# Mutating an antibody Fv against a bacterial XRE family transcriptional regulator

The starting design is an antibody Fv whose heavy chain (HC) and light chain (LC) both contact the target, a bacterial XRE family transcriptional regulator. All structures and binding changes come from computation, not measurement.

Target: MIVYDKFWETMKRCEESTYTLINHYNISSGTIDRIRKGQGITTAKLDDFCQIFHCRVEDLITYVEPADGEPHSPYSEKSPK

Starting design: VH: QVQLVQSGAELKKPGSSVKVSCKASGYTFINDIINWVKQAPGQGLEWIGRINVRTLGIHYNQDFKDKATLTVDKSTNTAYMELSSLRSEDTAVYYCAREDRNGKIDWGQGTLVTVSS VL: DIQMTQSPSTLSASVGDRVTITCKASENIKDYLSWYQQKPGKAPKLLIYGASSLRTGVPSRFSGSGSGTDFTLTISSLQPDDFATYYCGQDYIPRLTFGQGTKVEVK

In silico complex, binder last:
Amino acid sequence: MIVYDKFWETMKRCEESTYTLINHYNISSGTIDRIRKGQGITTAKLDDFCQIFHCRVEDLITYVEPADGEPHSPYSEKSPK
Amino acid sequence: QVQLVQSGAELKKPGSSVKVSCKASGYTFINDIINWVKQAPGQGLEWIGRINVRTLGIHYNQDFKDKATLTVDKSTNTAYMELSSLRSEDTAVYYCAREDRNGKIDWGQGTLVTVSS
Amino acid sequence: DIQMTQSPSTLSASVGDRVTITCKASENIKDYLSWYQQKPGKAPKLLIYGASSLRTGVPSRFSGSGSGTDFTLTISSLQPDDFATYYCGQDYIPRLTFGQGTKVEVK
């Protein structure tokens, strides 16, 4: 799953806030809400944030493997070697 | 390779202002962060602020918030720093320094600003 | 703000010596550390970025190491051109902060 923990760290590190993103950079509050909820955003929004923060995509998002004891779909179970 | 060429030395009276220019030669100027740094005689390096050329986002050192004003002119690939209400402690060499996305920093040659009665 | 502490402030050395300069950050800056060389009347020159990455055109006698809070610049065999003042600087938080400098001078 894709998580946004680094987005918040990067925003703070760059001395930006949800206020400055909305009011200085014209980011919609809906985009901010999606990030808070761990919901998807477009790659166009990732591009916007990379420009604002002068950062790379890996400073915004991370792929995290599902927890080990929690299969979540027909494909989530793997045979031991 | 980016080169940063700054305007020449300035001799100013107290209370006046000065505008230092920093011209970048290179196609990547739009993607740069331009930092400004003060070095008083015999002293170390003190960060003044930065401007993101693409977004025009600006951040200042609090000590320079009411002293320095940063701007860019994208059409001439030139960054500017204006210092207002000059005092003798503003006498220093001022550097522009561009920062790429990989953290590499290139420095301009510096501009000596001298404030004397 | 992140404070950068360099040591020593001044270092006397001879050509051929191994020179070590240290830099300590007041908080974890990962590898967001650069080393600069400055000669009198000249602008700082980038030597090392990303704690250990050598800038193209910088002699291989210069090397950098460390991560987190503790960083080291090493000159394996000092040359006459290397007598200068050296600064570390962090860009983890994009308000740049620099060490106080280390003057490397002739013994």

Numbering is sequential along each chain, and residues without an HC or LC prefix belong to the target. CDR-H1 and CDR-H3 meet the loop residue His54, while CDR-H2 touches Tyr25, Gln51, Ile52, Glu15 and Glu16. CDR-L3 lies against helical Arg13 and Cys14 and forms a salt bridge with Glu15. Each variant is made from and compared with the reference, the best design so far.

## HC Asp100→Met, HC Arg101→Ser, LC Tyr92→Ile

Predicted binding after these three mutations is sharply reduced. In the reference, HC Asp100 grazes His54, HC Arg101 hydrogen-bonds to the Cys50 backbone and packs against His54, and LC Tyr92 engages Glu9 and Arg13. The variant cannot be placed reliably, but the shorter replacements in the latter two positions probably forfeit contacts.

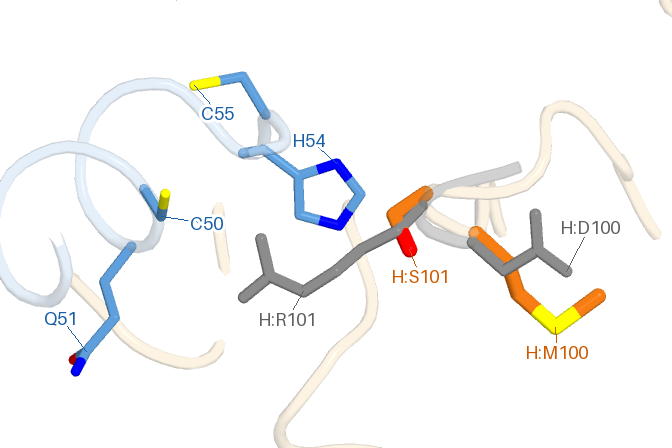
HC Arg101→Ser and HC Asp100→Met are overlaid on the reference pose near Cys50 and His54, with old side chains gray, new ones orange and target residues blue. Dashes in these pictures mark polar contacts in a single prediction; the text goes by what most predictions agree on, which may be fewer bonds.

## HC Thr55→Leu, LC Tyr32→Asn

With this pair, the modelled hold on the target is essentially unchanged. Like the threonine, HC Leu55 packs against Tyr25, Gln51 and Ile52, a patch apparently able to accommodate a larger nonpolar group. LC Asn32 gives up only marginal contacts with Arg13 and Asp59. The reference stays.

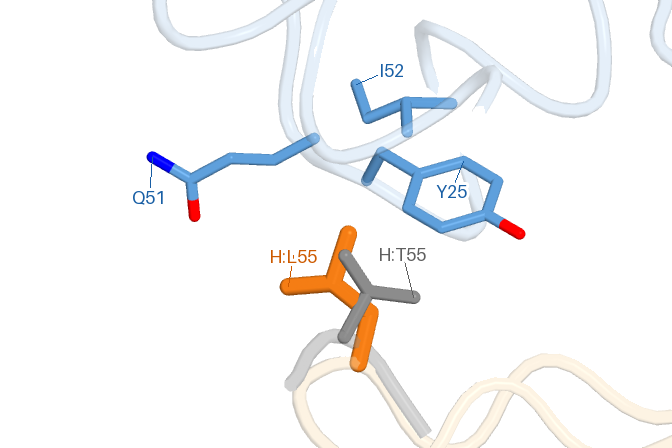
HC Thr55→Leu is shown with Tyr25, Gln51 and Ile52.

## HC Asp100→Glu, LC Tyr92→Leu, LC Arg95→Lys

If these mutations are applied, binding is expected to go down. No dependable pose emerges. Both charges are conserved, but LC Leu92 lacks a hydroxyl for Glu9, and lysine may reproduce the LC Arg95 salt bridge to Glu15 poorly.

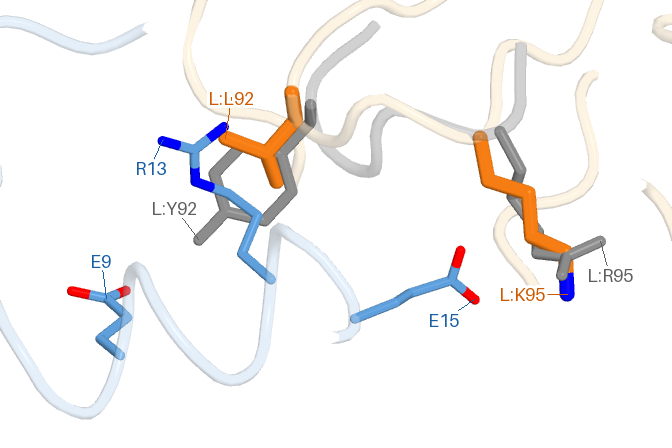
LC Tyr92→Leu and LC Arg95→Lys are overlaid on the reference pose beside Glu9, Arg13 and Glu15.

## HC Arg54→Asp, HC Thr55→Asn, LC Arg95→Lys

Put simply, this combination is predicted to make the binder stick less tightly. Its placement is uncertain. Small polar residues in CDR-H2 may cover Tyr25, Gln51 and Ile52 less well, and the Glu15 partner is again altered.

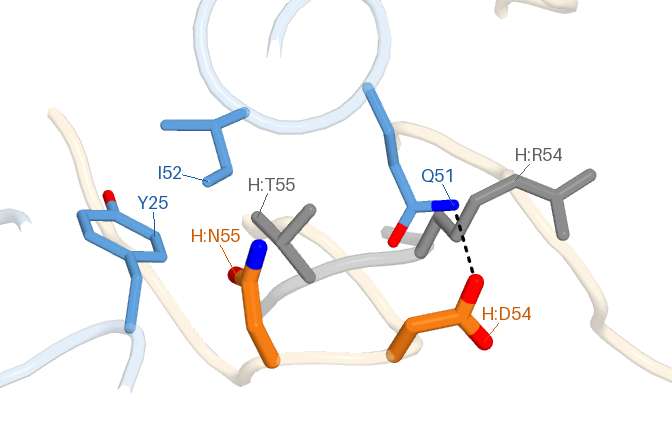
HC Thr55→Asn and HC Arg54→Asp are shown with Tyr25, Gln51 and Ile52.

## HC Ile33→Ala, HC Arg54→Trp, HC Gly57→Arg

Computed binding after these mutations is greatly improved. HC Trp54 keeps the packing against Gln51 and adds a hydrogen bond. HC Arg57 forms a salt bridge with Glu16, where glycine only brushed Tyr25, although HC His59 loses its bonds to Glu15 and Glu16.

HC Ala33 retreats from His54, possibly making room for HC Asp32 and HC Arg50, which now hydrogen-bond to it. The individual contributions cannot be separated, and all three mutations enter the reference.

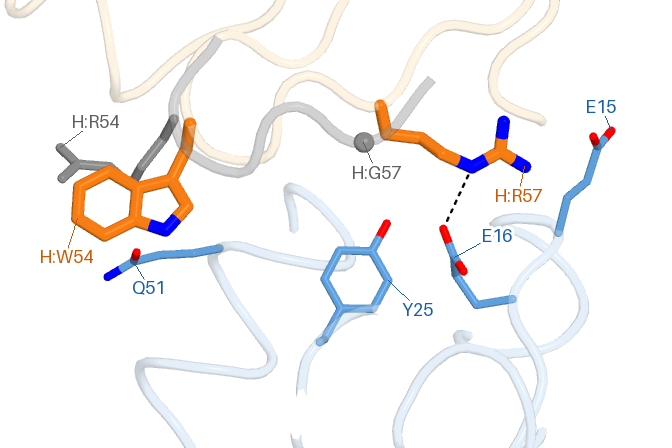
HC Arg54→Trp and HC Gly57→Arg are shown with Glu15, Glu16, Tyr25 and Gln51.

## HC Asp32→Thr, LC Arg95→Gln

With these two mutations, the predicted hold loosens substantially. HC Thr32 in CDR-H1 loses the hydrogen bond to His54, and LC Gln95 reduces the Glu15 salt bridge to a neutral hydrogen bond. HC Arg57 picks up Glu15, apparently without compensating.

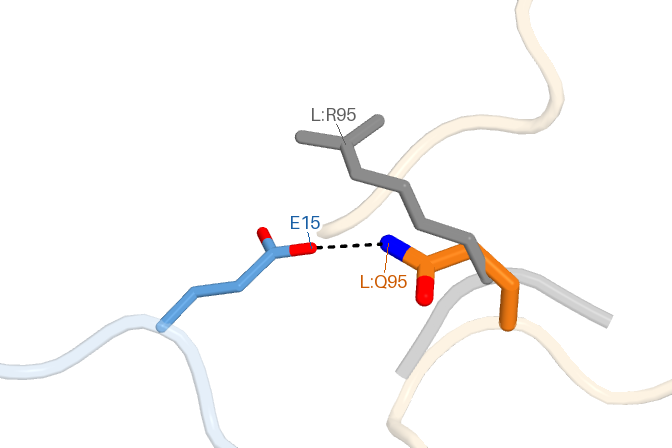
LC Arg95→Gln is shown with Glu15.

## HC Arg57→His, LC Pro94→Arg

If both mutations are made, computed binding falls steeply. No reliable pose is available to explain it. Histidine, shorter and mostly neutral, is unlikely to keep the Glu16 salt bridge. Replacing LC Pro94, which rests against Cys14 and Glu15, may also loosen CDR-L3 and bring positive charge near Arg13.

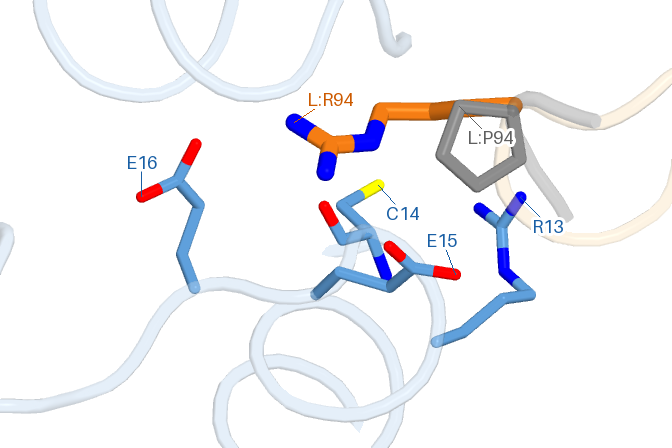
LC Pro94→Arg is overlaid on the reference pose near Arg13, Cys14, Glu15 and Glu16.

## HC Asn102→Ser, LC Tyr32→Leu

This pair leaves the binder predicted to stick about as before. HC Ser102 in CDR-H3 loses the hydrogen bond and packing with Arg56, and LC Leu32 in CDR-L1 only skims Arg13, where tyrosine packed. These contacts seem dispensable, and the reference stays.

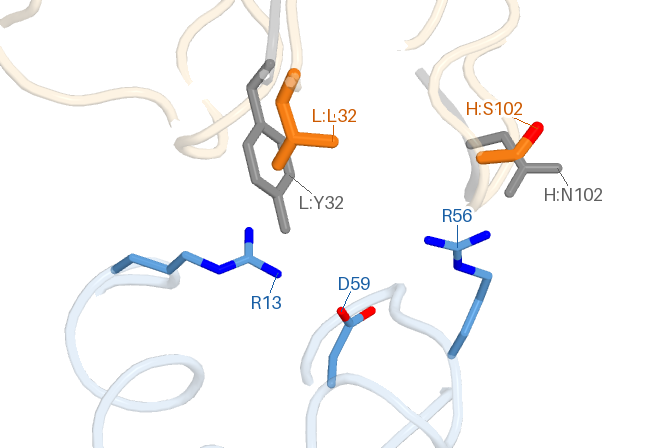
LC Tyr32→Leu and HC Asn102→Ser are shown with Arg13, Arg56 and Asp59.

## HC Arg50→Glu, HC Arg101→Ser

Modelled binding after this pair is much reduced. In the reference, HC Arg50 hydrogen-bonds to His54, while HC Arg101 bonds to the Cys50 and Cys55 backbones and packs along the loop. The new pose is unreliable, but a charge reversal and a truncation plausibly dismantle this network.

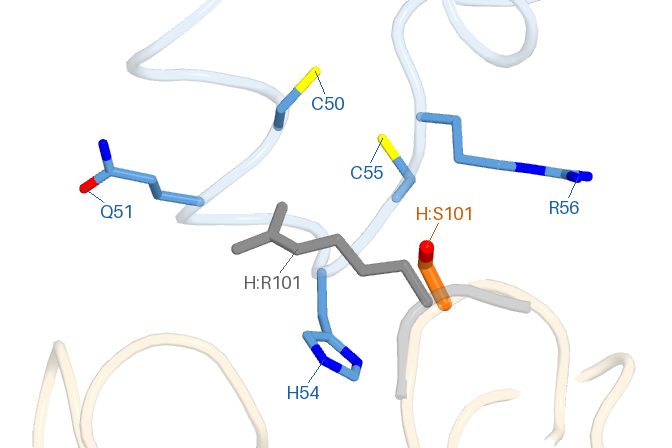
HC Arg101→Ser is overlaid on the reference pose beside Cys50, His54 and Cys55.

## HC Glu99→Leu, LC Asp91→Tyr

With these mutations, the predicted hold tightens. Their own contacts do not explain it: HC Leu99 in CDR-H3 loses a backbone hydrogen bond to His54, and LC Tyr91 in CDR-L3 makes no lasting contact where aspartate grazed Arg13.

Removing two acidic groups may ease burial or let the loops resettle. HC Ala33 now packs against His54, HC Arg57 also pairs with Glu15, and HC His59 bonds to the Cys14 backbone. Both mutations join the reference.

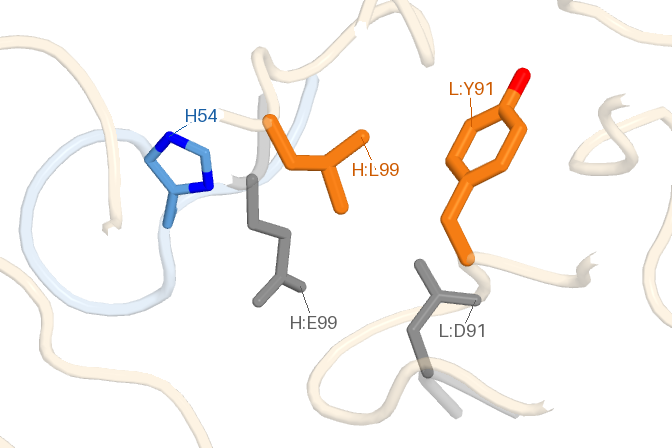
HC Glu99→Leu and LC Asp91→Tyr are shown with His54.

## LC Asp31→Tyr, LC Tyr92→Gly

If this pair is introduced, binding is expected to drop sharply. LC Tyr31 gains a hydrogen bond to Arg56, but LC Gly92 offers Arg13 only a backbone bond in place of ring packing. Lost surface and a more flexible CDR-L3 are plausible causes.

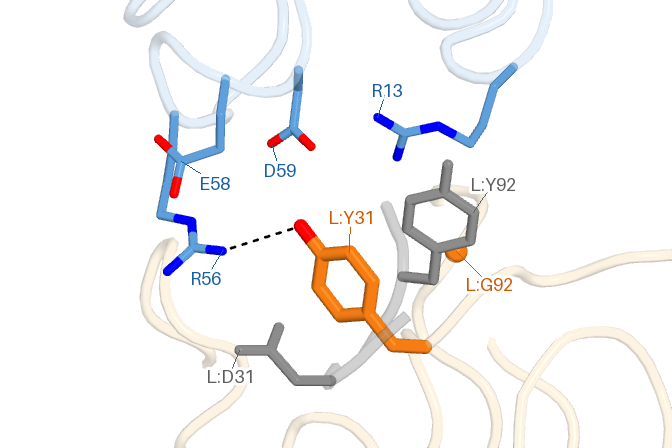
LC Tyr92→Gly and LC Asp31→Tyr are shown with Arg13, Arg56 and Asp59.

## HC Trp54→Arg, LC Ile93→Thr

These mutations leave the binder predicted to stick about as tightly. HC Arg54 still packs against Gln51 without the hydrogen bond, suggesting that tryptophan is not essential. LC Thr93 loses a backbone bond to Arg13 and packing with Cys55, perhaps offset by a new salt bridge from LC Lys30 to Glu9. The reference stays.

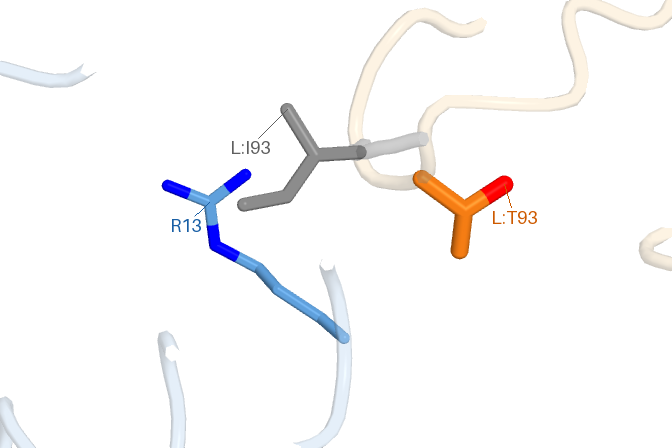
LC Ile93→Thr is shown with Arg13, with the reference overlaid on the variant's pose.

## HC Asp32→Asn, LC Tyr32→Phe, LC Pro94→Phe

Predicted binding after these three mutations is reduced. HC Asn32 loses the His54 hydrogen bond, and LC Phe32 lacks the hydroxyl that bonded to Asp59. The pose shifts: LC Phe32 lies along His54, Cys55 and Arg56, and LC Phe94 contacts His54 instead of Arg13 and Cys14. This packing apparently does not replace the lost contacts.

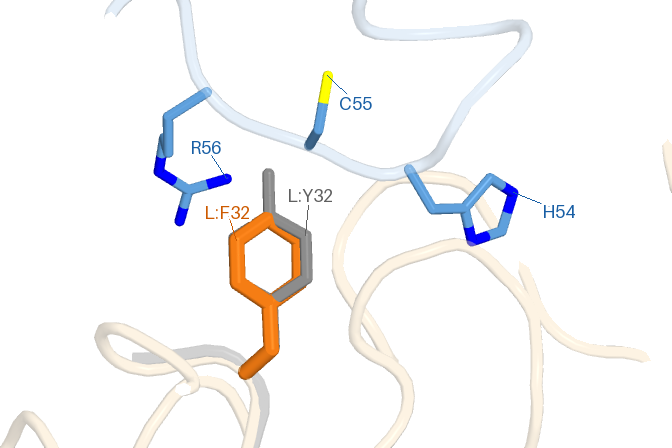
LC Tyr32→Phe is shown with His54, Cys55 and Arg56, with the reference overlaid on the variant's pose.

## HC Trp54→Arg, LC Lys30→Tyr, LC Ile93→Ser

With these mutations, the computed hold is about the same. HC Arg54 again packs against Gln51, and LC Ser93 keeps only a faint contact with Arg13. LC Tyr30 trades the Asp59 salt bridge for a hydrogen bond to Glu9 and removes a positive charge near Lys6, changes that may balance. The reference stays.

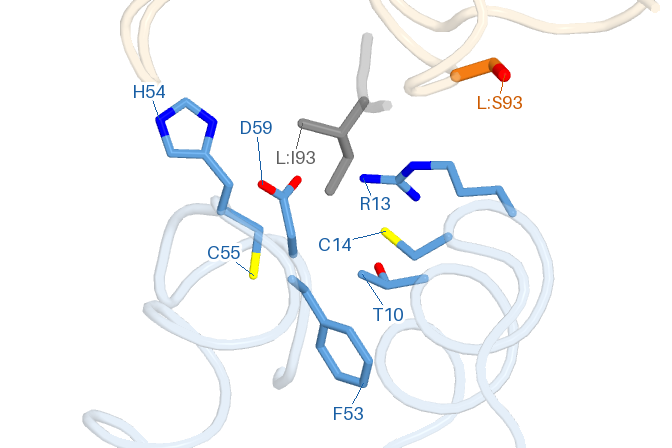
LC Ile93→Ser is shown with Arg13, Cys14, His54 and Cys55.

## HC Arg50→Gly, HC Arg101→Gln

If these two mutations are applied, modelled binding goes down. HC Gly50 loses the bond to the Phe53 backbone. HC Gln101 still packs against His54 and Cys55 but no longer bonds to the Cys50 and Cys55 backbones, suggesting that arginine's reach and hydrogen-bond donors matter.

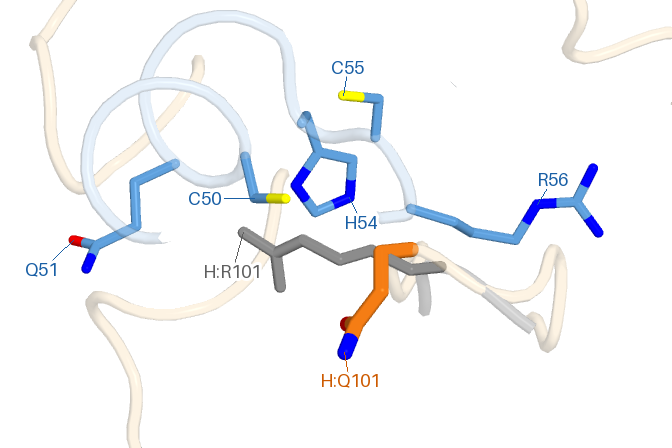
HC Arg101→Gln is shown with Cys50, His54 and Cys55.

## The final design

The best design carries HC Ile33→Ala, HC Arg54→Trp, HC Gly57→Arg, HC Glu99→Leu and LC Asp91→Tyr. It is predicted to bind far better than the start, with moderate confidence in its interface.

Final design: VH: QVQLVQSGAELKKPGSSVKVSCKASGYTFINDAINWVKQAPGQGLEWIGRINVWTLRIHYNQDFKDKATLTVDKSTNTAYMELSSLRSEDTAVYYCARLDRNGKIDWGQGTLVTVSS VL: DIQMTQSPSTLSASVGDRVTITCKASENIKDYLSWYQQKPGKAPKLLIYGASSLRTGVPSRFSGSGSGTDFTLTISSLQPDDFATYYCGQYYIPRLTFGQGTKVEVK

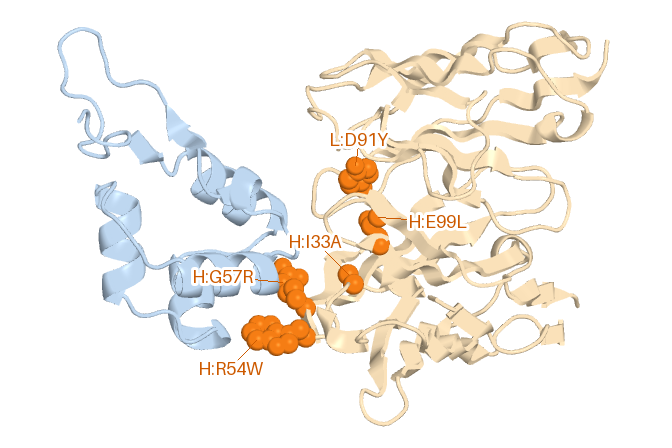
The final complex shows the target in pale blue, the binder in pale orange and mutated side chains as orange spheres.

## What the target wants

Because every variant combines mutations, these preferences are inferences. Around His54 and its neighboring backbone, the predictions favor HC Asp32, a small HC Ala33, and long hydrogen-bond donors in HC Arg50 and HC Arg101. Glu15 and Glu16 suit the positive charges of HC Arg57 and LC Arg95. Arg13 and Cys14 suit the rings of LC Tyr92 and LC Pro94. Neutral HC Leu99 and LC Tyr91 are favored together over the acidic originals.

There is more latitude at HC 54, where tryptophan or arginine covers Gln51, at HC 55, which accepts threonine or leucine, and at HC 102, LC 30 and LC 93. The predictions argue against shortening or neutralizing the four key arginines, replacing HC Asp32, or removing the CDR-L3 rings that cover Arg13 and Cys14.